Client: The target is a STAS domain-containing protein from Pseudomonadota: MVYGFLNAFWRHSRQFRTPPGVRSSMATPPIQSVALPRIVDLDALDALREALLDALHAGPVEISAAAVERMSTNGLFMLLSAAETARRAGSELSIVKTSDAVRAAIARLGLAEAFAPLSRDR

The starting minibinder is: MKESVDAFVITEALIFLEEKFRSKRVKIRAAKELLEEMEEFAERRGHMSPEMERAYRELKRLLKKAIASS

Co-folded model of the target and the binder:
């Protein structure tokens, strides 16, 4: 099921494939920064998805959630899905900053363990 | 704005939730919140696309399955 989800997600988003520059030698592309908007709801997710896909195609991704004042459940799962997509593509995605709103949303849903590997602010 | 993308994200989020979480209470809570968010989104737009309607029904089906699997 997870594999089917990731494949459907990428097919709909203009086929994502490992670029020729990403090889067994594991060349290290520049880190891509993505800042989450203040309100992460369904209205924001289309633009966020595009930003995350562009960043993932270009290199490892660092997300700043410091500005987030409202985090939807859809937004949390998009972050988890993007992280799994990065892992499957041989890339990385991390969250380098959070906000009280994001931390509260993660805690409310019991997602602390799911998000722990993504936090890099240590 | 891409409605089919939103529908895929919502459906895939519930599938991801079912596979990653052992807590039935967390699965059910998240599914209910996802449904509420879809309803609020549809109300703001004044309609729901066919793709969004299918995702909504699939999410409800997966929620019922999660409740029944106890």
């Amino acid at each position: 099921m997870v594999y089917g989800f990731l494949n459907a997600f990428w097919r709909h988003s203009r086929q994502f494939r490992t670029p020729p520059g990403v090889r067994s030698s594991m060349a290290t592309p520049p880190i891509q920064s993505v800042a989450l908007p203040r309100i992460v709801d369904l209205d924001a997710l289309d633009a966020l998805r595009e930003a995350l896909l562009d960043a993932l195609h270009a290199g490892p991704v660092e997300i700043s959630a410091a500005a987030v004042e409202r985090m939807s459940t859809n937004g949390l799962f998009m972050l988890l899905s993007a992280a799994e997509t990065a892992r499957r593509a041989g890339s990385e995605l991390s969250i380098v900053k959070t906000s009280d709103a994001v931390r509260a949303a993660i805690a409310r849903l019991g997602l602390a363990e799911a998000f722990a590997p993504l936090s890099r602010d240590r | 704005m891409k409605e089919s993308v939103d529908a895929f994200v919502i459906t895939e989020a519930l599938i991801f939730l079912e596979e990653k979480f052992r807590s039935k209470r967390v699965k059910i809570r998240a599914a209910k919140e996802l449904l509420e968010e879809m309803e609020e989104f549809a109300e703001r737009r004044g309609h729901m696309s066919p793709e969004m309607e299918r995702a909504y029904r699939e999410l409800k089906r997966l929620l019922k399955k999660a409740i029944a699997s106890s």

Consultant: Every structure and binding outcome here is a computed prediction, not a measurement.

Client: Take the binder replacements V9I, L17I, R29E and E33W. V9 touches target M78, L17 meets F77, R29 hydrogen-bonds to the R108 backbone, and E33 pairs with R108's charge.

Consultant: This variant ranks worse, so the start remains the baseline. No reliable binding mode emerges. Reversed charge at 29 or tryptophan's bulk could be responsible.

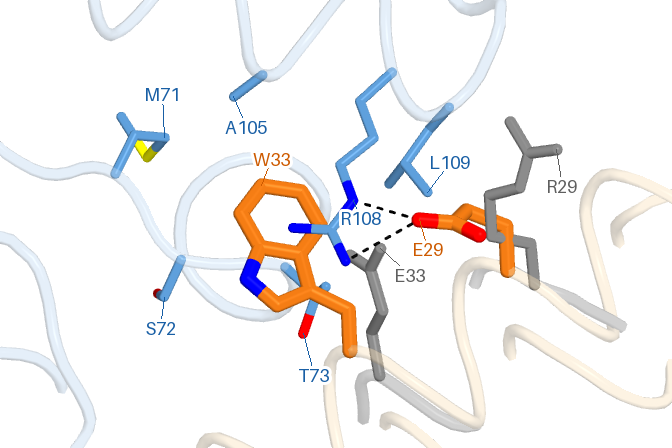
Binder E33W and R29E near target T73, R108 and L109, with old side chains gray, new ones orange and target residues blue. Each close-up shows one of several predicted models, with close polar atoms joined by dashes; the text follows the consensus of the predictions, so the two can differ.

Client: What about V5S, E12Q and M38L? The old residues only graze the target, near D46, F5 and L42 respectively.

Consultant: The ranking is about level, and the baseline stays. S5 hydrogen-bonds to target D46 and Q12 to S81, but exposed bonds like these may gain little over bonding to water.

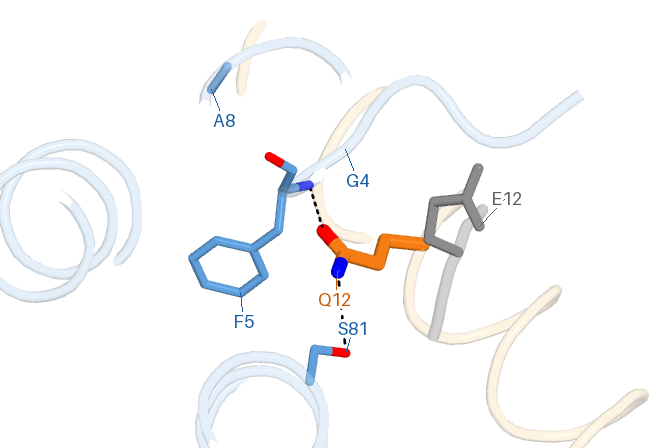
E12Q with target G4, F5 and S81.

Client: And E12K, F16V, L34F and M38I? F16 rests on target F77 and L80, L34 on T73 and N74, while the other two hardly touch.

Consultant: It ranks worse, with no dependable placement. Losing the aromatic ring at 16 may cost packing, though any of the replacements could contribute.

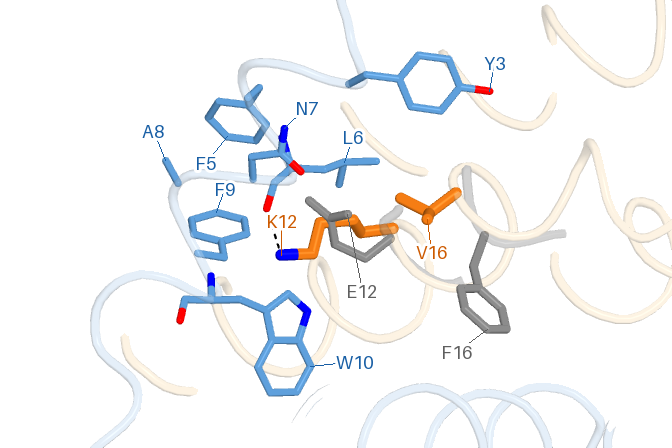
E12K and F16V with target Y3, F5 and F9.

Client: Consider A13S, E33S and H47Y. A13 sits against target F77, E33 touches T73 and forms a salt bridge with R108, and loop residue H47 has no lasting contact.

Consultant: That ranks better and becomes the baseline. S13 hydrogen-bonds to target N74 and S33 to T73, while Y47 stays clear. Small hydroxyl groups seem to suit this polar patch even without the salt bridge, although neither serine is tested alone.

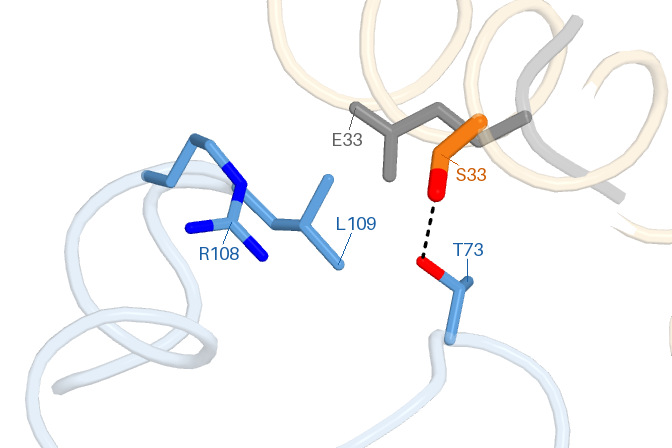
E33S with target T73, R108 and L109.

Client: How about D6W, E19I, F21M and E37A? D6 brushes target L42, E19 touches V2, F21 covers F77 and L111, and E37 hydrogen-bonds to T73 and N74.

Consultant: Far worse, and the binder cannot be placed with confidence. Alanine cannot reproduce E37's bonds to the target's backbone and side chains, a plausible cause among several.

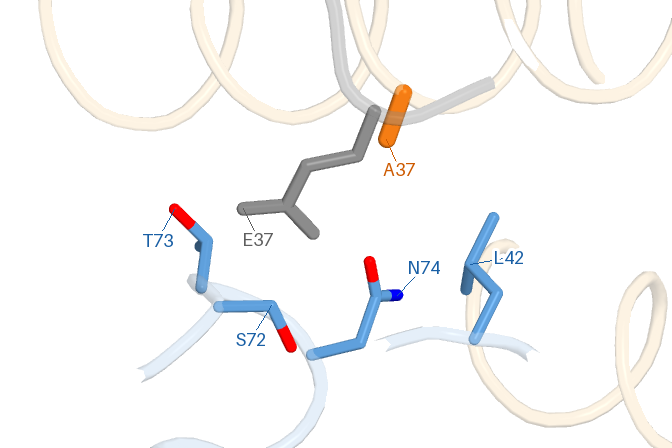
E37A with target S72, T73 and N74.

Client: Suppose we pair L17Y with E37I, replacing the leucine on target F77 and that same glutamate.

Consultant: The pair ranks far worse, without a trustworthy bound structure. Isoleucine offers no side-chain hydrogen bonds, and tyrosine may crowd F77.

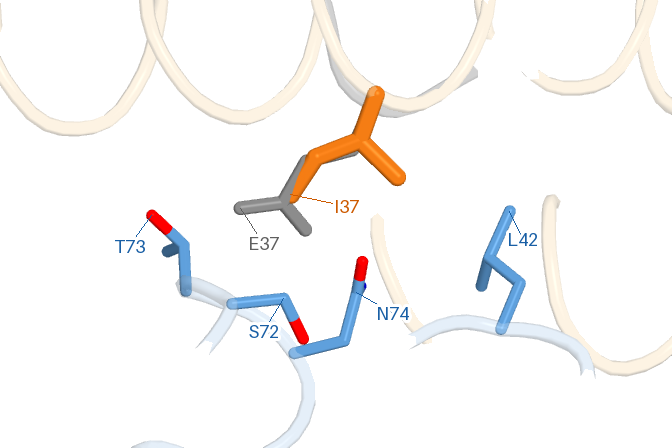
E37I with target L42, T73 and N74.

Client: What happens with E12D and A30F? In this baseline, E12 lies on target F5 and A8, and A30 on F77.

Consultant: The variant ranks far worse. F30 reaches target T73, F77 and L109, but D12 makes only glancing contact and binder S13 loses its bond to N74. The large ring may be wedging the partners out of position.

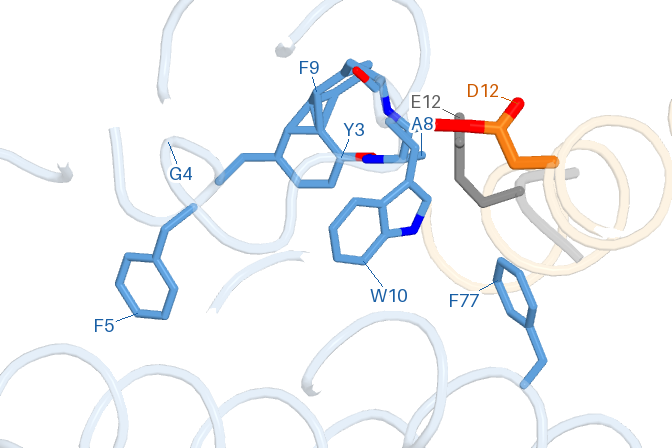
E12D with target F5, A8 and F9.

Client: Take D6L and V9I in the first helix. D6 grazes target L42, and V9 now touches N74.

Consultant: These rank better and enter the baseline. L6 settles on target L42, and I9 reaches L45, R49 and M78. Added hydrocarbon probably covers this largely nonpolar patch more fully, and an acid near target D46 is gone.

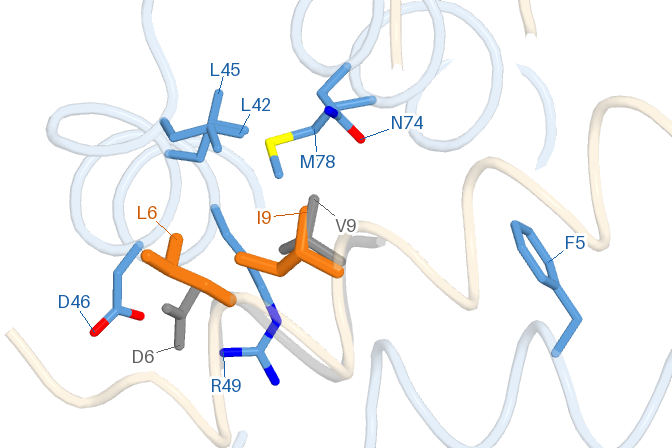
V9I and D6L with target L42, L45, R49 and M78.

Client: And R29Y with F41Y? R29 bonds to target R108's backbone and touches L109, while F41 lies over L42 and D43.

Consultant: Together they rank worse. Y41 keeps the same partners, but Y29 only skims its neighbours. The lost backbone hydrogen bond is the likelier cost.

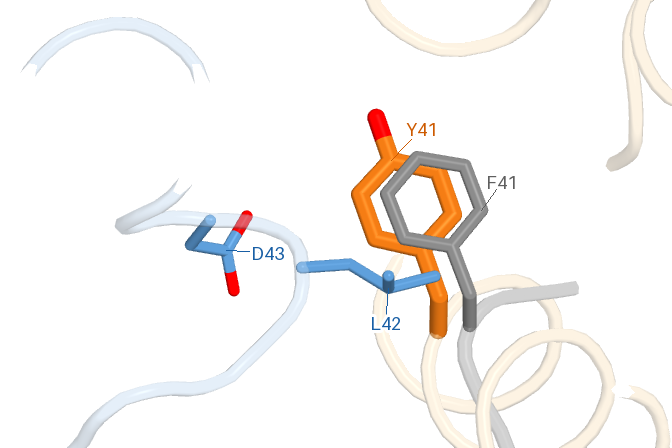
F41Y with target L42 and D43.

Client: What of L17Y with L34H? The leucines contact target F77 and the T73–N74 pair, respectively.

Consultant: The ranking is far worse. Both rings keep those contacts, and H34 adds F77, but binder E37 loses its bond to the N74 backbone. Crowding may disturb the glutamate's fit.

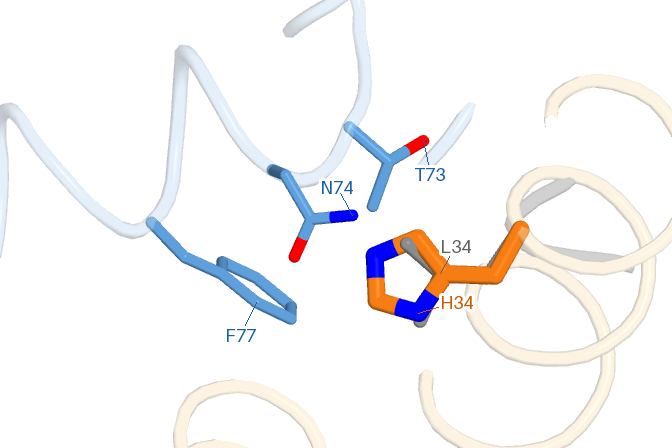
L34H with target T73, N74 and F77.

Client: Suppose those leucines change through L17A and L34F, along with M38I, where the methionine just reaches target L42.

Consultant: That ranks far worse. A17 and F34 both touch target F77, I38 remains marginal, and binder S13 slips off F77. Alanine may underfill its space while phenylalanine overfills its own.

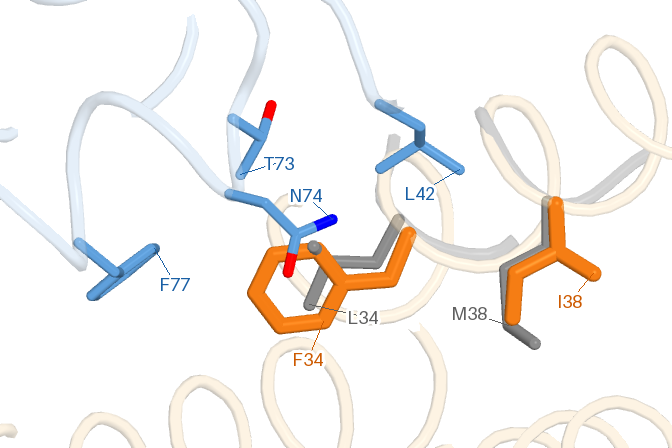
L34F and M38I with target L42, T73, N74 and F77.

Client: How do F16Y, K20N, V26I and R45K fare? F16 contacts target F77, L80 and S81. K20 pairs with E84 but sits near positive R88. V26 skims L109 through L111, and R45 has no stable partner.

Consultant: They rank better, giving a new baseline. Y16 keeps the ring's contacts, N20 gives up both charge interactions, I26 still touches lightly, and K45 brushes target D43. Relief from repulsion by R88 may help, but the contacts offer no clear explanation.

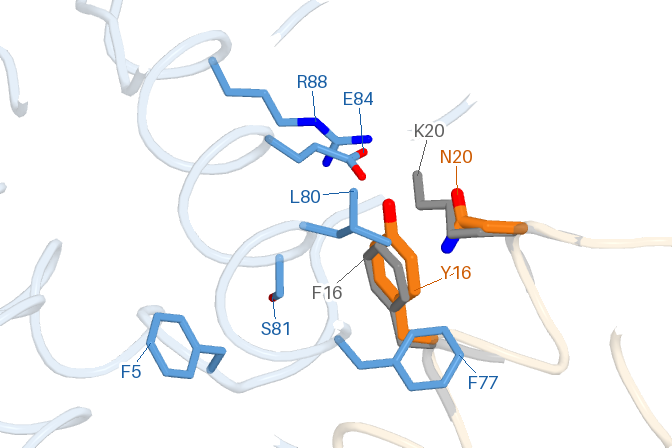
F16Y and K20N with target F77, L80, E84 and R88.

Client: Consider I15V, E19Y and F21L. I15 has no persistent contact, E19 grazes target M1 and Y3, and loop residue F21 spans F77, L111 and A114.

Consultant: This set ranks worse. V15 picks up target Y3, Y19 finds no partner, and L21 no longer reaches A114. Leucine may cover that hydrophobic patch too sparsely.

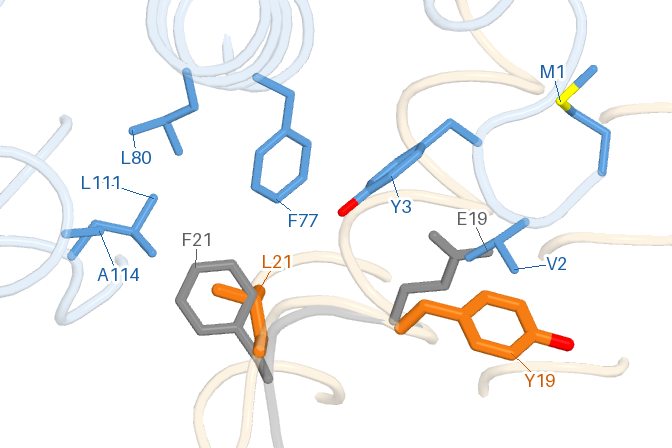
F21L and E19Y with target Y3, F77, L111 and A114.

Client: And I9L, Y16N, L17F and E19Q? I9 meets target L45, R49 and M78, Y16 covers F77, L80 and S81, L17 touches F77, and E19 brushes M1 and Y3.

Consultant: Far worse than the baseline. F17 stays on target F77, but L9 makes only faint contact, and N16 and Q19 hold none. Reduced packing along the first helix probably accounts for it.

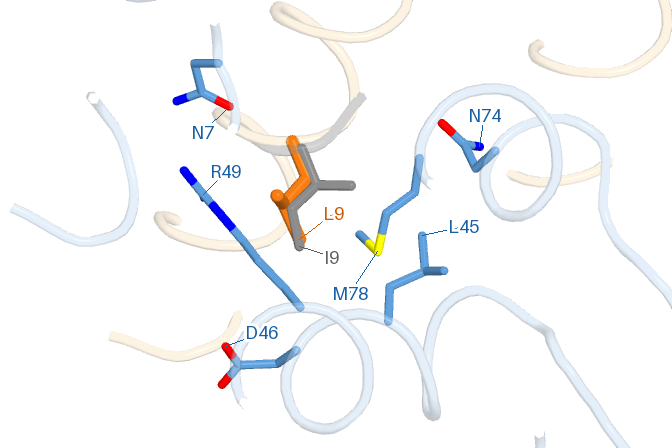
I9L with target L45, R49 and M78.

Client: What about L34I, L35M and L59A? L34 touches target T73 and N74, and the others have no regular target contact.

Consultant: The variant ranks better and takes over as baseline. I34 touches only T73, while M35 and A59 stay off the interface. Elsewhere, binder E12 gains a salt bridge to target R49, F21 reaches L80, and I26 meets G110. Repacking within the binder may seat its helices better.

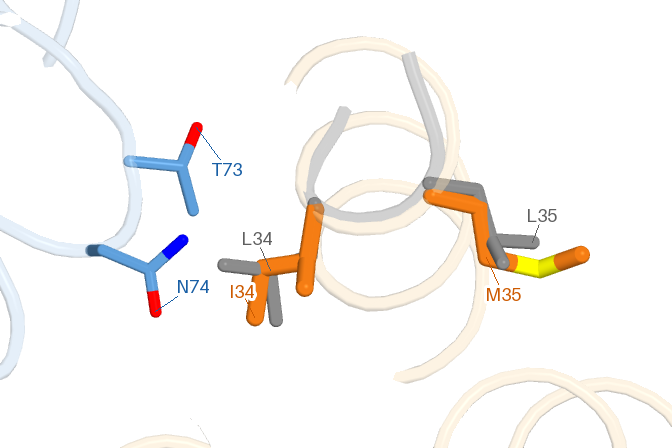
L34I and L35M with target T73 and N74.

Client: Take F21W, E37Q and K45Y. F21 contacts target F77, L80, L111 and A114, E37 bonds to T73 and N74, and K45 grazes D43.

Consultant: They rank far worse. Y45 gains a hydrogen bond to target D43, but W21 leaves F77 and L80, and Q37 loses the glutamate's bonds. Those bonds may need a carboxylate, and tryptophan seems a poor fit.

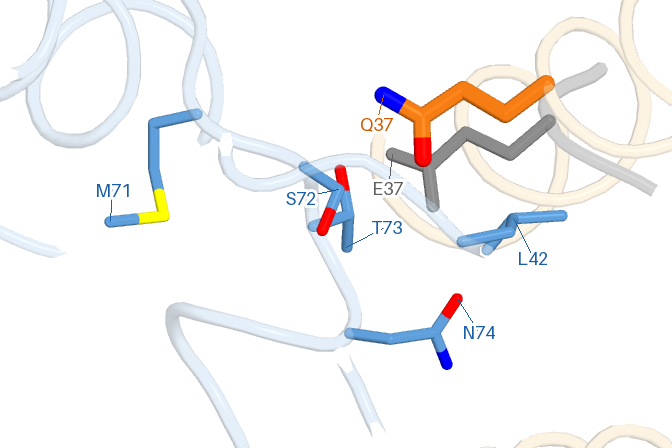
E37Q with target S72, T73 and N74.

Client: And V5P, S33T, I34E and E37R? V5 brushes target D46, S33 and I34 rest on T73, and E37 bonds to T73 and N74.

Consultant: This ranks far worse, with no convincing complex predicted. Arginine cannot accept hydrogen bonds as glutamate does, E34 puts charge in a packed position, and proline may distort the first helix.

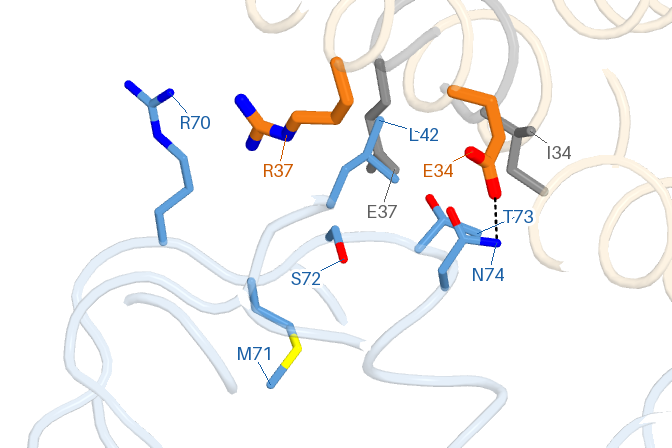
E37R and I34E with target S72, T73 and N74.

Client: Which design is best overall?

Consultant: The baseline carrying D6L, V9I, A13S, F16Y, K20N, V26I, R45K, E33S, H47Y, L34I, L35M and L59A. It ranks far better than the start, and its interface is confidently predicted.

Its sequence is: MKESVLAFIITESLIYLEENFRSKRIKIRAAKSIMEEMEEFAERKGYMSPEMERAYREAKRLLKKAIASS

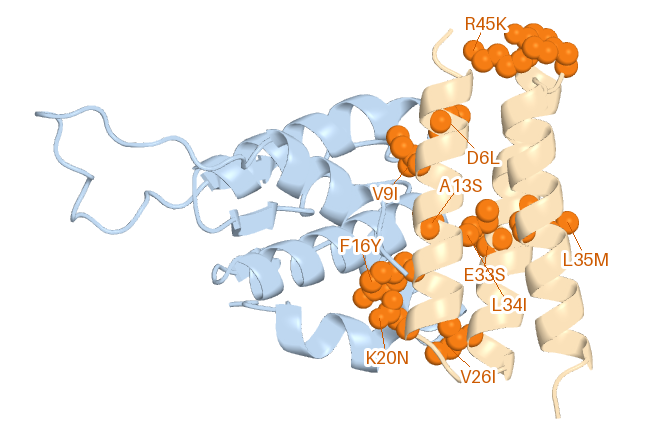
The final complex, with the target pale blue, the binder pale orange and side chains that differ from the start as orange spheres.

Client: So what does this target want from a binder?

Consultant: The predictions favor hydrophobic packing around target F77 beside a closely fitted polar patch at T73 and N74. Replacements come in groups, so individual preferences are inferences.

Around F77, they favor phenylalanine or tyrosine at binder position 16, leucine at 17, phenylalanine at 21 and a small residue at 30. At the polar patch, they favor glutamate at 37, serines at 13 and 33, and isoleucine or leucine at 34. Binder L6 and I9 cover target L42, L45 and M78, R29 bonds to the R108 backbone, and F41 lies over L42 and D43.

They disfavor replacing E37 or L17, since every such variant ranks worse. Also avoid rings at 30, 33 or 34, and small side chains at 16. Extra contacts seem not to pay when they disturb the hydrogen bonds to target T73 and N74.